A minibinder for a Streptomyces Ryr domain protein

The target was a ryanodine receptor Ryr domain-containing protein from Streptomyces.

Target sequence: MRRAGRQPWTPPPTGTADVKVPDSLHALIEILAEEAHDNWARQRLSEGWRYGRRLSRRGKTHPLLVPYRELTHEQQEADRVVAMGSVKVILRHGYTLQEPAGR

Starting binder sequence: NKKLKKKKRYELGDDISVEFTPTLEKDTETGEITSSIKAEHSGPLNDDILDDADMAYEEYMKIFNYYYQKLASQ

The two are predicted to dock like this:
């Protein structure tokens, strides 16, 4: 006889829907999105995964183990959503983000 | 740039795939979003293919969440 499972926890809403991100920070969002992808890929590669057209857990092949620029627009947008969310939280909590001088 | 794509197909083997089709709808009066994902398999199924399809679903959810947030922000 199996026990009933726990009630799943869900995170509260972040409350950042109304945060506006200046256009000047879109380059930062791209940098963060690529780094997030690369960190994910590094972890997969360290676990023995390699690029393959098939998505296979047994074979440890994953079609997204490619450079970020070779991802489709939709796949890059998924990474940008995460990066954007982080930036919005930073701004919501009163921090500021400034572009590097001369850029 | 490319238009937003809703459907996504994942290859799992020779002539074996799964395709996810989202349904996303926002109530114009309340702003509530209803959503679902339909999975359609092509080719033979076994436990290994179903495990791979579950992993494909996890990847699709990242793209689905992008679509969801885009709709929510309108």
């Amino acid at each position: 006889m199996r026990r009933a499972g726990r009630q799943p926890w869900t995170p509260p809403p972040t409350g950042t829907a109304d945060v506006k991100v200046p256009d000047s920070l879109h380059a930062l969002i791209e940098i963060l999105a690529e780094e997030a992808h690369d960190n994910w890929a590094r972890q997969r590669l360290s676990e023995g995964w390699r690029y393959g057209r098939r998505l296979s857990r047994r074979g440890k092949t994953h079609p997204l183990l490619v450079p970020y620029r070779e991802l489709t627009h939709e796949q890059q947008e998924a990474d940008r959503v995460v990066a954007m969310g982080s930036v919005k939280v930073i701004l919501r909590h009163g921090y500021t983000l400034q572009e590097p001088a001369g850029r | 740039n490319k238009k937003l794509k809703k459907k996504k197909r994942y290859e799992l083997g020779d002539d074996i795939s799964v395709e996810f089709t989202p349904t996303l709808e926002k109530d114009t009066e309340t702003g509530e979003i209803t959503s679902s994902i339909k999975a359609e398999h092509s080719g033979p199924l076994n436990d290994d293919i179903l495990d791979d399809a579950d992993m494909a679903y996890e990847e699709y959810m990242k793209i689905f969440n992008y679509y969801y947030q885009k709709l929510a922000s309108q």

All structures and effects on binding described here were predicted by computation, and none was measured in an experiment.

The binder mutant Leu4→Phe/Ile63→Tyr ranked far worse than the starting design, which remained the parent sequence. Leu4, on the binder's first strand, had no persistent contact with the target, while Ile63, on its helix, grazed target Glu74, Gln75 and Ala78. The mutant could not be placed reliably on the target. A tyrosine ring may have been too bulky at position 63, although its effect could not be separated from that of Phe4.

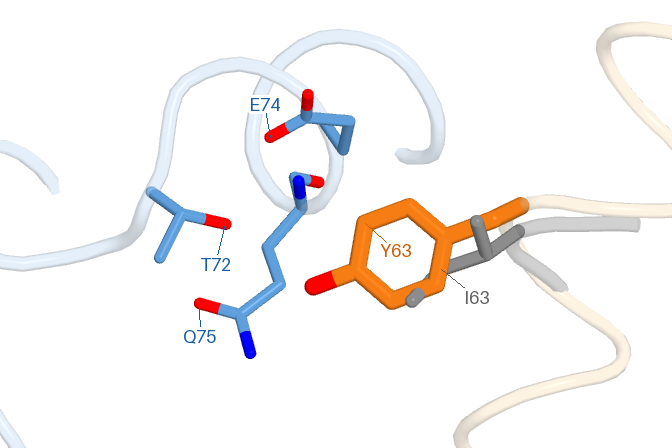
Ile63→Tyr overlaid on the parent pose, with the old side chain in gray, the new one in orange, and target Thr72, Glu74 and Gln75 in blue. Throughout, dashed lines are the polar contacts of just the one model drawn; only those that persist from model to model count as bonds in the text.

Glu11→Arg/Asp48→Ile was predicted to destabilize the complex severely. Binder Glu11 had formed a salt bridge with target Arg53 and a main-chain hydrogen bond with target Leu55, and binder Asp48 had paired with target Arg58. No dependable binding mode emerged, plausibly because the replacements removed acids facing an arginine-rich loop and brought a positive charge toward it.

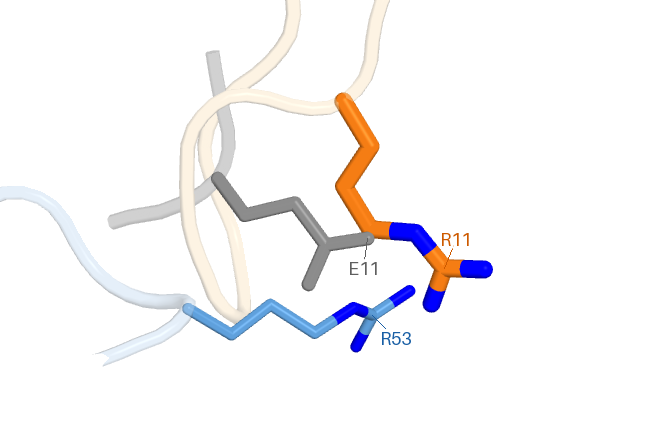
Glu11→Arg overlaid on the parent pose beside target Arg53.

With Asp52→Asn/Lys62→Val, predicted affinity decreased. Binder Asp52 had rested against target Ser56 and hydrogen-bonded to the backbone of Arg57, whereas binder Lys62 only brushed target Ala78. A neutral amide generally accepts hydrogen bonds less strongly than a carboxylate, which may explain the decline, but the mutant's placement was uncertain and the valine could have contributed.

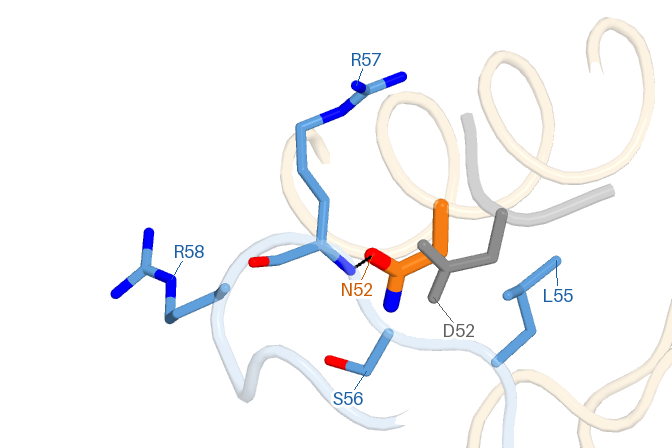
Asp52→Asn with target Leu55, Ser56, Arg57 and Arg58.

Leu12→Lys/Met55→Gly ranked much worse than the parent sequence. Binder Met55 had lain against target Trp49, Leu55, Ser56 and Arg57, while binder Leu12 made only glancing contact with target Arg54 and Leu55. The mutant had no well-defined bound position. Glycine would be expected to forfeit the methionine's packing and loosen the helix, and Lys12 may have been repelled by the nearby arginine.

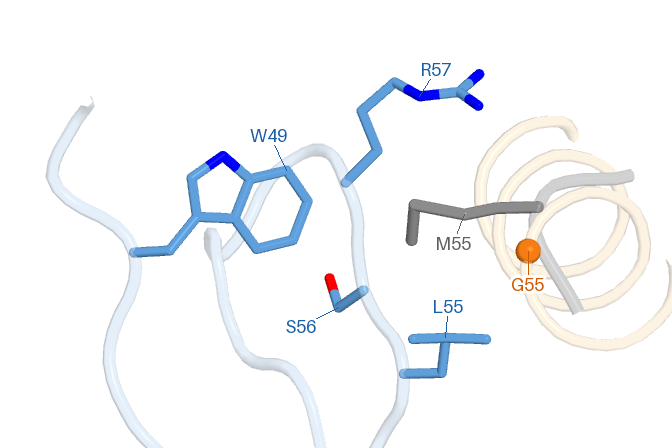
Met55→Gly overlaid on the parent pose with target Trp49, Leu55, Ser56 and Arg57.

Ile63→Asn/Tyr66→Thr brought a large decrease in predicted affinity. Binder Tyr66 had packed against Glu77 and Val81 on a target helix, which binder Ile63 also touched lightly. Smaller, more polar side chains probably covered this surface poorly, though no trustworthy model of the complex was obtained to show it.

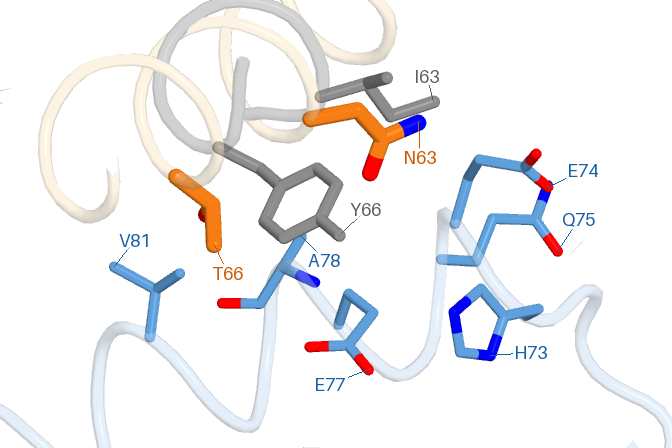
Ile63→Asn/Tyr66→Thr overlaid on the parent pose near target Glu74, Gln75, Glu77, Ala78 and Val81.

Met55→Glu/Lys70→Leu was predicted to stabilize the complex and became the parent sequence. Binder Glu55 gave up the methionine's contacts with target Trp49 and Ser56, but it still packed against target Leu55 and Arg57 and added salt bridges to Arg44 and Arg57. Glutamate appeared to suit the site because its methylene groups supplied packing while its carboxylate reached the arginines. Binder position 70 made no lasting contact before or after.

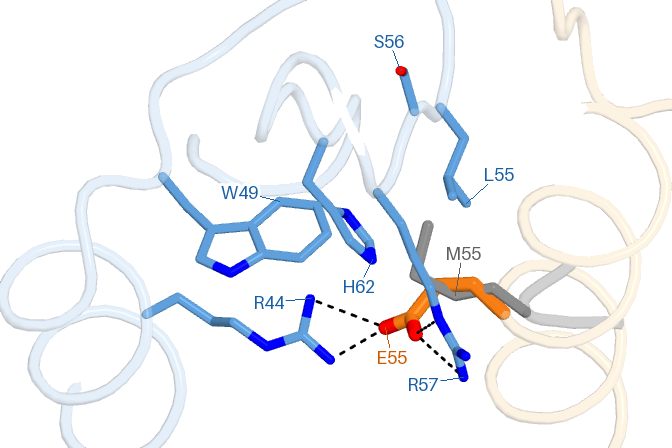
Met55→Glu among target Arg44, Trp49, Leu55, Ser56 and Arg57.

For Asp48→Gln/Tyr66→Glu, predicted affinity decreased sharply. Binder Gln48 lacked the charge that had paired Asp48 with target Arg58, and binder Glu66 put an acid where an aromatic ring had met target Glu77 and Val81. Lost attraction, lost packing and new repulsion were all possible causes, and the bound geometry was unresolved.

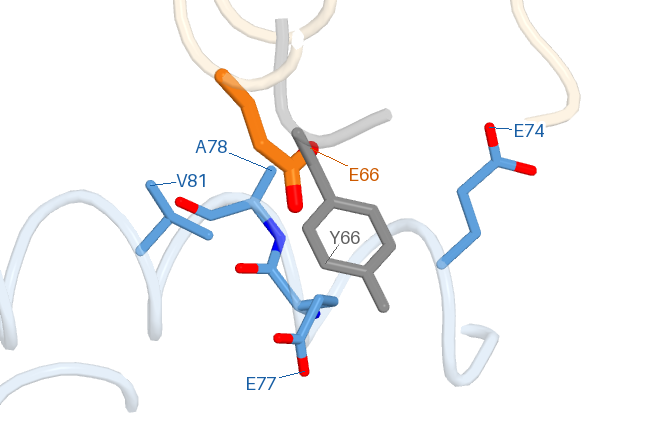
Tyr66→Glu with target Glu74, Glu77, Ala78 and Val81.

The single replacement Glu55→His ranked far worse. The mutant found no convincing position on the target. A largely neutral imidazole could not be expected to reproduce the salt bridges to target Arg44 and Arg57, and the rigid ring may have fitted less easily against target Leu55 than a flexible chain.

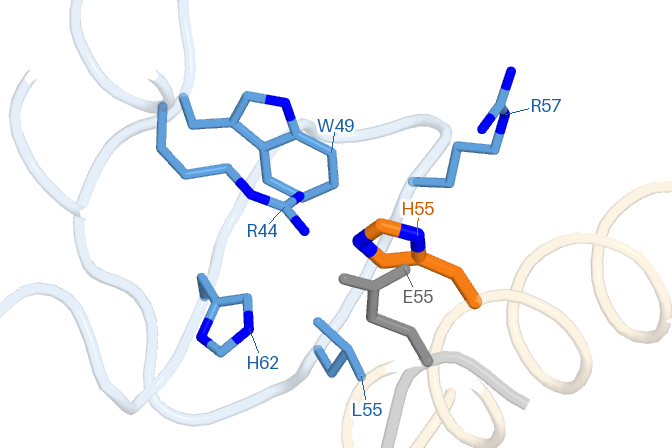
Glu55→His with target Arg44, Trp49, Leu55, Arg57 and His62.

Glu55→Met, which restored the original residue while keeping binder Leu70, ranked worse. Methionine again packed against target Trp49, Leu55 and Arg57, but the salt bridges at this position disappeared, and a new one between binder Lys6 and target Glu74 evidently did not compensate. This comparison isolated a benefit from Glu55, which was retained. It suggested that a flexible chain served the site better when it also carried a negative charge.

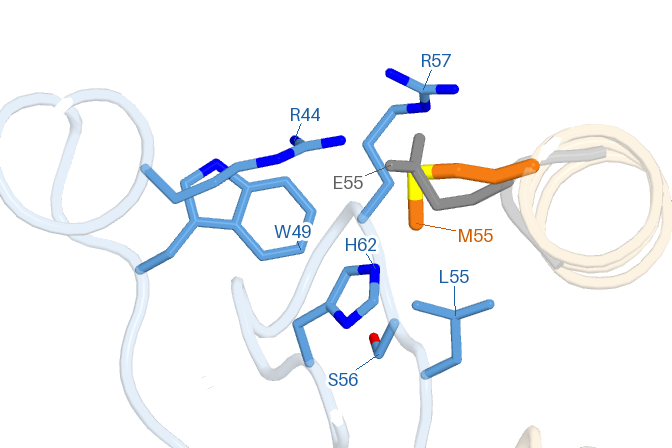
Glu55→Met with target Arg44, Trp49, Leu55 and Arg57.

Glu59→Gln/Lys62→Tyr was predicted to destabilize the complex greatly. Binder Glu59 had leaned on target His62, and binder Lys62 had just reached target Trp40 and Ala78. Neutralizing the acid or introducing a bulky ring could have disturbed this region, but the mutant's orientation was too uncertain to support either explanation.

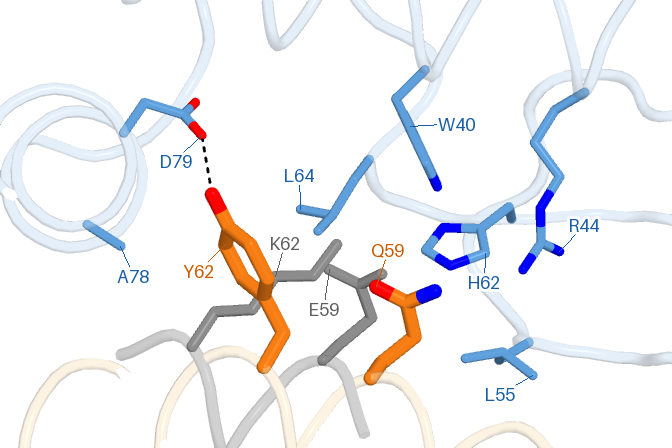
Glu59→Gln/Lys62→Tyr near target Trp40, Arg44, His62, Leu64 and Ala78.

Leu12→Glu/Asp51→Asn ranked much worse. Both original residues had been marginal to the interface, binder Leu12 beside target Arg54 and Leu55, and binder Asp51 beside target Arg57. The mutant yielded no reliable complex. Asn51 may have weakened a longer-range attraction to the arginine, but such light contacts did not explain the size of the loss.

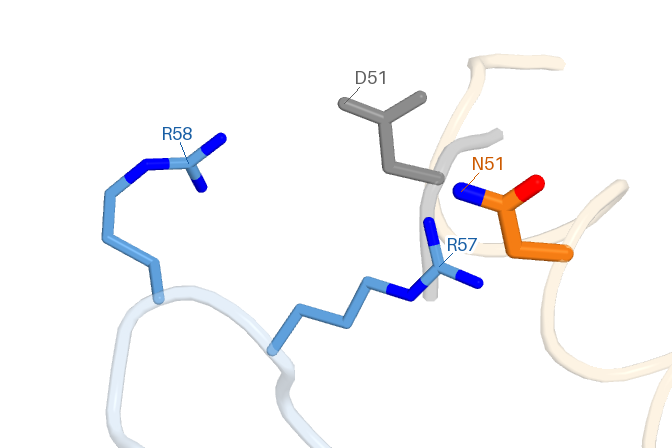
Asp51→Asn overlaid on the parent pose beside target Arg57 and Arg58.

With Asp51→Glu, predicted affinity increased, and the replacement was carried forward. Where the binder's aspartate had scarcely reached target Arg57, glutamate formed a salt bridge. Since the charge was unchanged, the likely advantage was the extra methylene group, which brought the carboxylate within pairing distance.

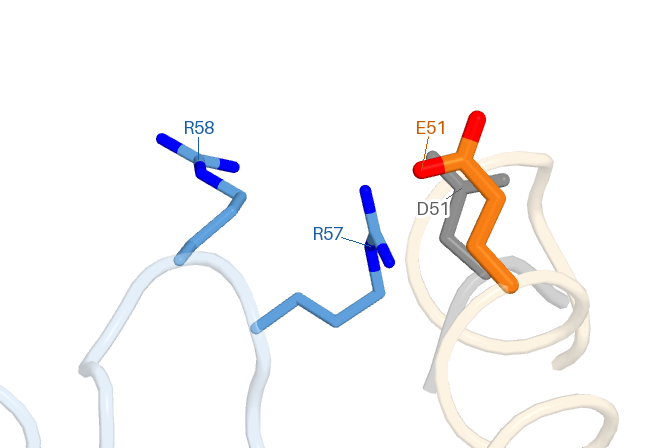
Asp51→Glu beside target Arg57 and Arg58.

Asp14→Tyr ranked far worse than the new parent sequence. Asp14, in a binder loop, had formed a salt bridge with target Arg54, and the mutant could not be positioned with confidence. In this sequence, the replacement may have left that arginine without an acidic partner.

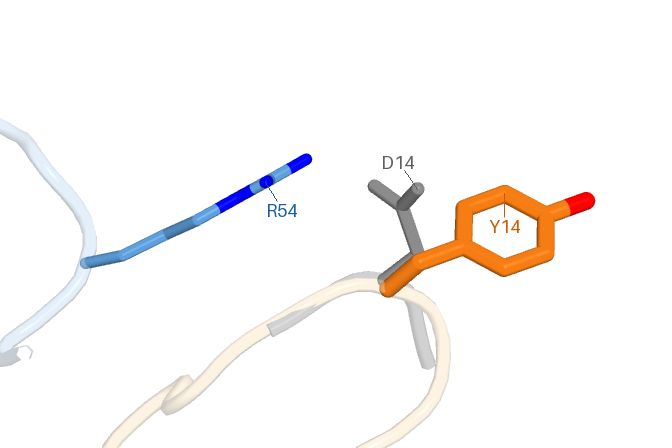
Asp14→Tyr overlaid on the parent pose beside target Arg54.

Tyr10→Met/Tyr66→Lys caused a steep decrease in predicted affinity. Binder Tyr10 had only skimmed target Leu55, whereas binder Tyr66 had covered target Glu77 and Val81. Lysine might in principle have paired with Glu77, but no credible bound arrangement appeared. Loss of the ring at position 66 was a plausible cause, with Met10 a possible contributor.

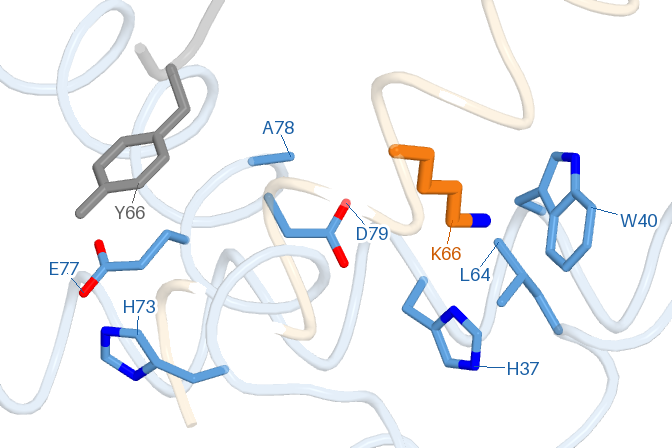
Tyr66→Lys overlaid on the parent pose near target Trp40, Leu64, Glu77 and Ala78.

Pro22→Met/Leu50→Arg ranked better, and both replacements entered the parent sequence. Neither position, on the binder's second strand and helix respectively, made sustained contact with the target before or after, although binder Ile63 now packed against target Gln75. The contacts offered no direct explanation. Removing a proline may have regularized the strand, but neither replacement was tested alone.

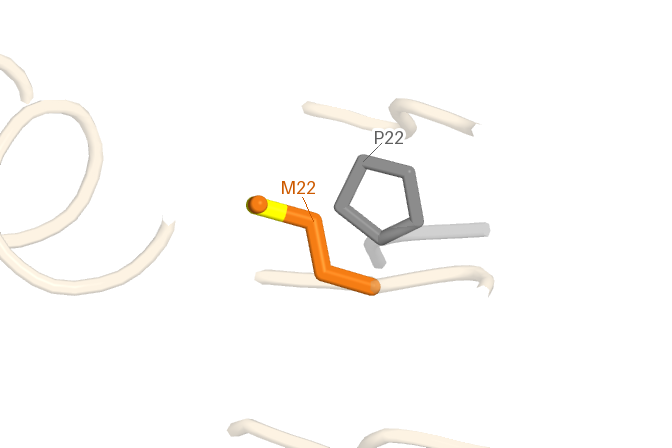
Pro22→Met in the binder, with no target residue near enough to be shown.

Lys8→His/Asp14→Tyr was predicted to stabilize the complex and was adopted. Binder Lys8 had made only faint contact with target Glu74 and Gln75, whereas His8 hydrogen-bonded to Glu74. Binder Tyr14 exchanged the aspartate's salt bridge with target Arg54 for a hydrogen bond to target Arg58. Arg54 in turn gained salt bridges with binder Glu11 and Asp15 and a backbone hydrogen bond with binder Leu12.

These new partners may explain why Tyr14 was accommodated here after faring so poorly alone. The sequence now also contained Met22 and Arg50, so the difference could not be assigned solely to His8.

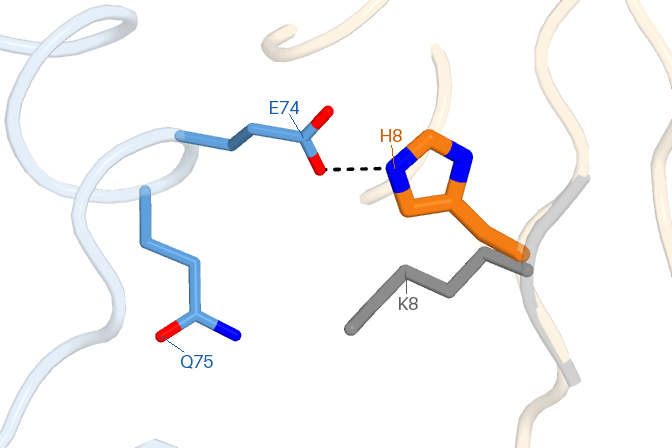
Lys8→His with target Glu74 and Gln75.

Gly13→Tyr/Ala56→Asp ranked far worse. Both small binder residues, one on the first strand and one on the helix, had lightly touched target Leu55. The mutant's binding mode was indeterminate. There may have been too little room for a ring, or a penalty for burying a carboxylate beside the leucine.

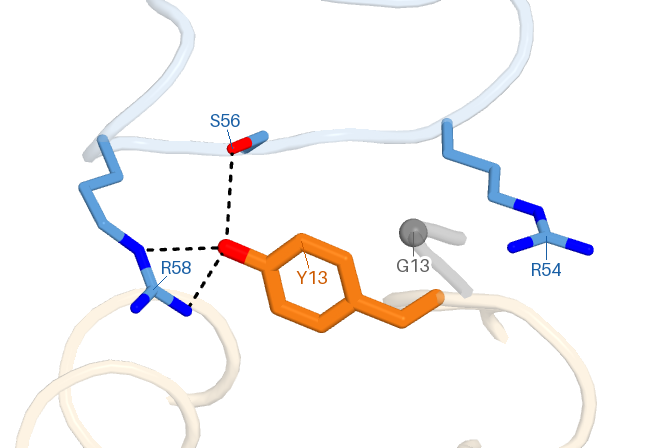
Gly13→Tyr with target Arg54, Ser56 and Arg58.

Tyr66→Asn was predicted to destabilize the complex strongly. The binder's tyrosine had spanned target Glu77, Ala78 and Val81, but in the mutant the binder shifted and Asn66 met target Val82. Binder Tyr10 settled against target Leu55, and binder Tyr67 and Leu70 against target Val81. Meanwhile, binder His8 lost its hydrogen bond to target Glu74, and binder Glu11 and Leu12 lost their polar links to target Arg54. This single replacement suggested that the ring helped hold the whole binder in register.

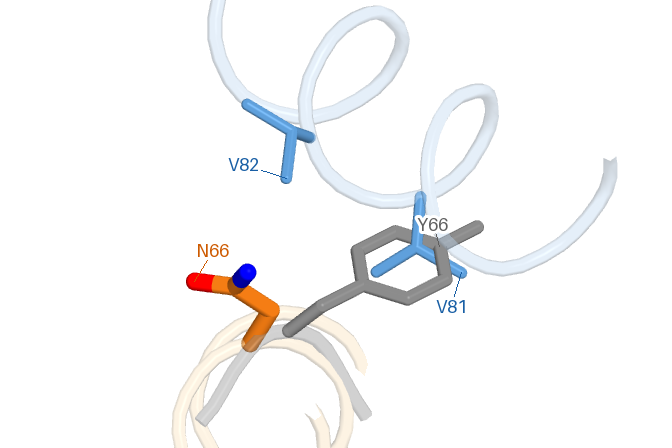
Tyr66→Asn near target Val81 and Val82, with the parent binder overlaid on the mutant's pose.

With Glu29→Asp/Asp52→Ser, predicted affinity decreased greatly. Glu29 lay in a binder loop without stable target contact, while binder Asp52 had engaged target Ser56 and the backbone of Arg57. The mutant's placement was unreliable. Serine, shorter than aspartate and uncharged, was the more likely cause, though it was not examined separately.

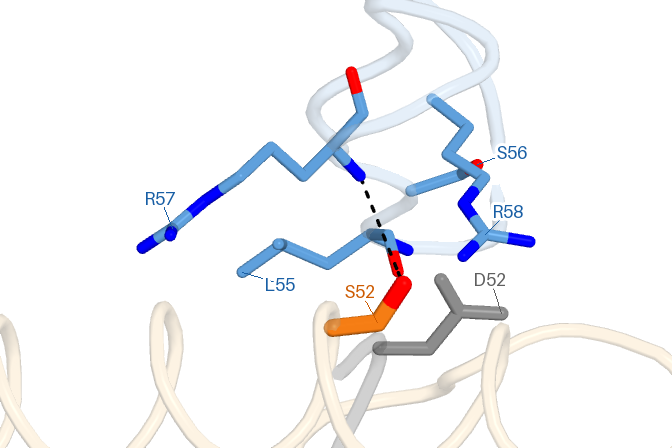
Asp52→Ser with target Leu55, Ser56, Arg57 and Arg58.

The best design carried Lys8→His/Asp14→Tyr/Pro22→Met/Leu50→Arg/Asp51→Glu/Met55→Glu/Lys70→Leu. It ranked far better than the starting design, and its interface was predicted with confidence.

Final binder sequence: NKKLKKKHRYELGYDISVEFTMTLEKDTETGEITSSIKAEHSGPLNDDIREDADEAYEEYMKIFNYYYQLLASQ

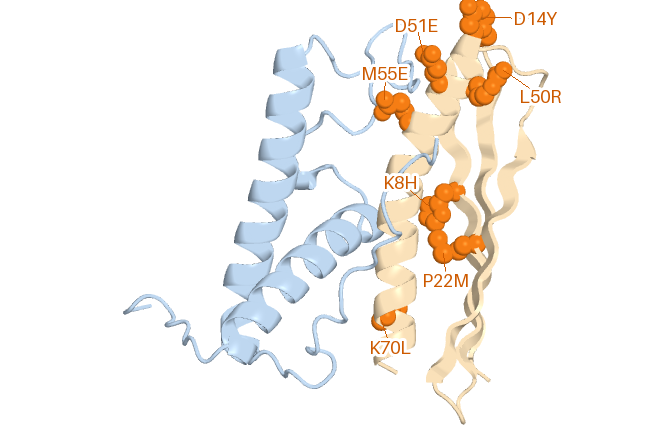
The whole final complex, with the target in pale blue, the binder in pale orange, and side chains that differ from the start as orange spheres.

Taken together, the predictions favored a binder that presented acids to the target's arginine-rich loop and to Arg44. On the binder helix, Asp48 paired with target Arg58, Glu51 with target Arg57, and Glu55 with target Arg44 and Arg57, while Asp52 held the loop's backbone and Glu59 hydrogen-bonded to target His62. Both reach and charge appeared to matter, since glutamate outranked aspartate at position 51, and methionine and histidine at position 55. From the binder's first strand and adjoining loop, Glu11, Leu12 and Asp15 engaged target Arg53 through Leu55, and Tyr14 reached target Arg58.

Against the target helix, the predictions favored the broad aromatic side chain of binder Tyr66, flanked by packing from Ile63 and Gln69, with binder His8 and Tyr67 hydrogen-bonding to target Glu74. They argued against small or charged residues at position 66, and against removing an interface acid unless its partner found another. On the weaker evidence of paired replacements, they also disfavored bulky rings at binder positions 13, 62 and 63 and charges at positions 12 and 56.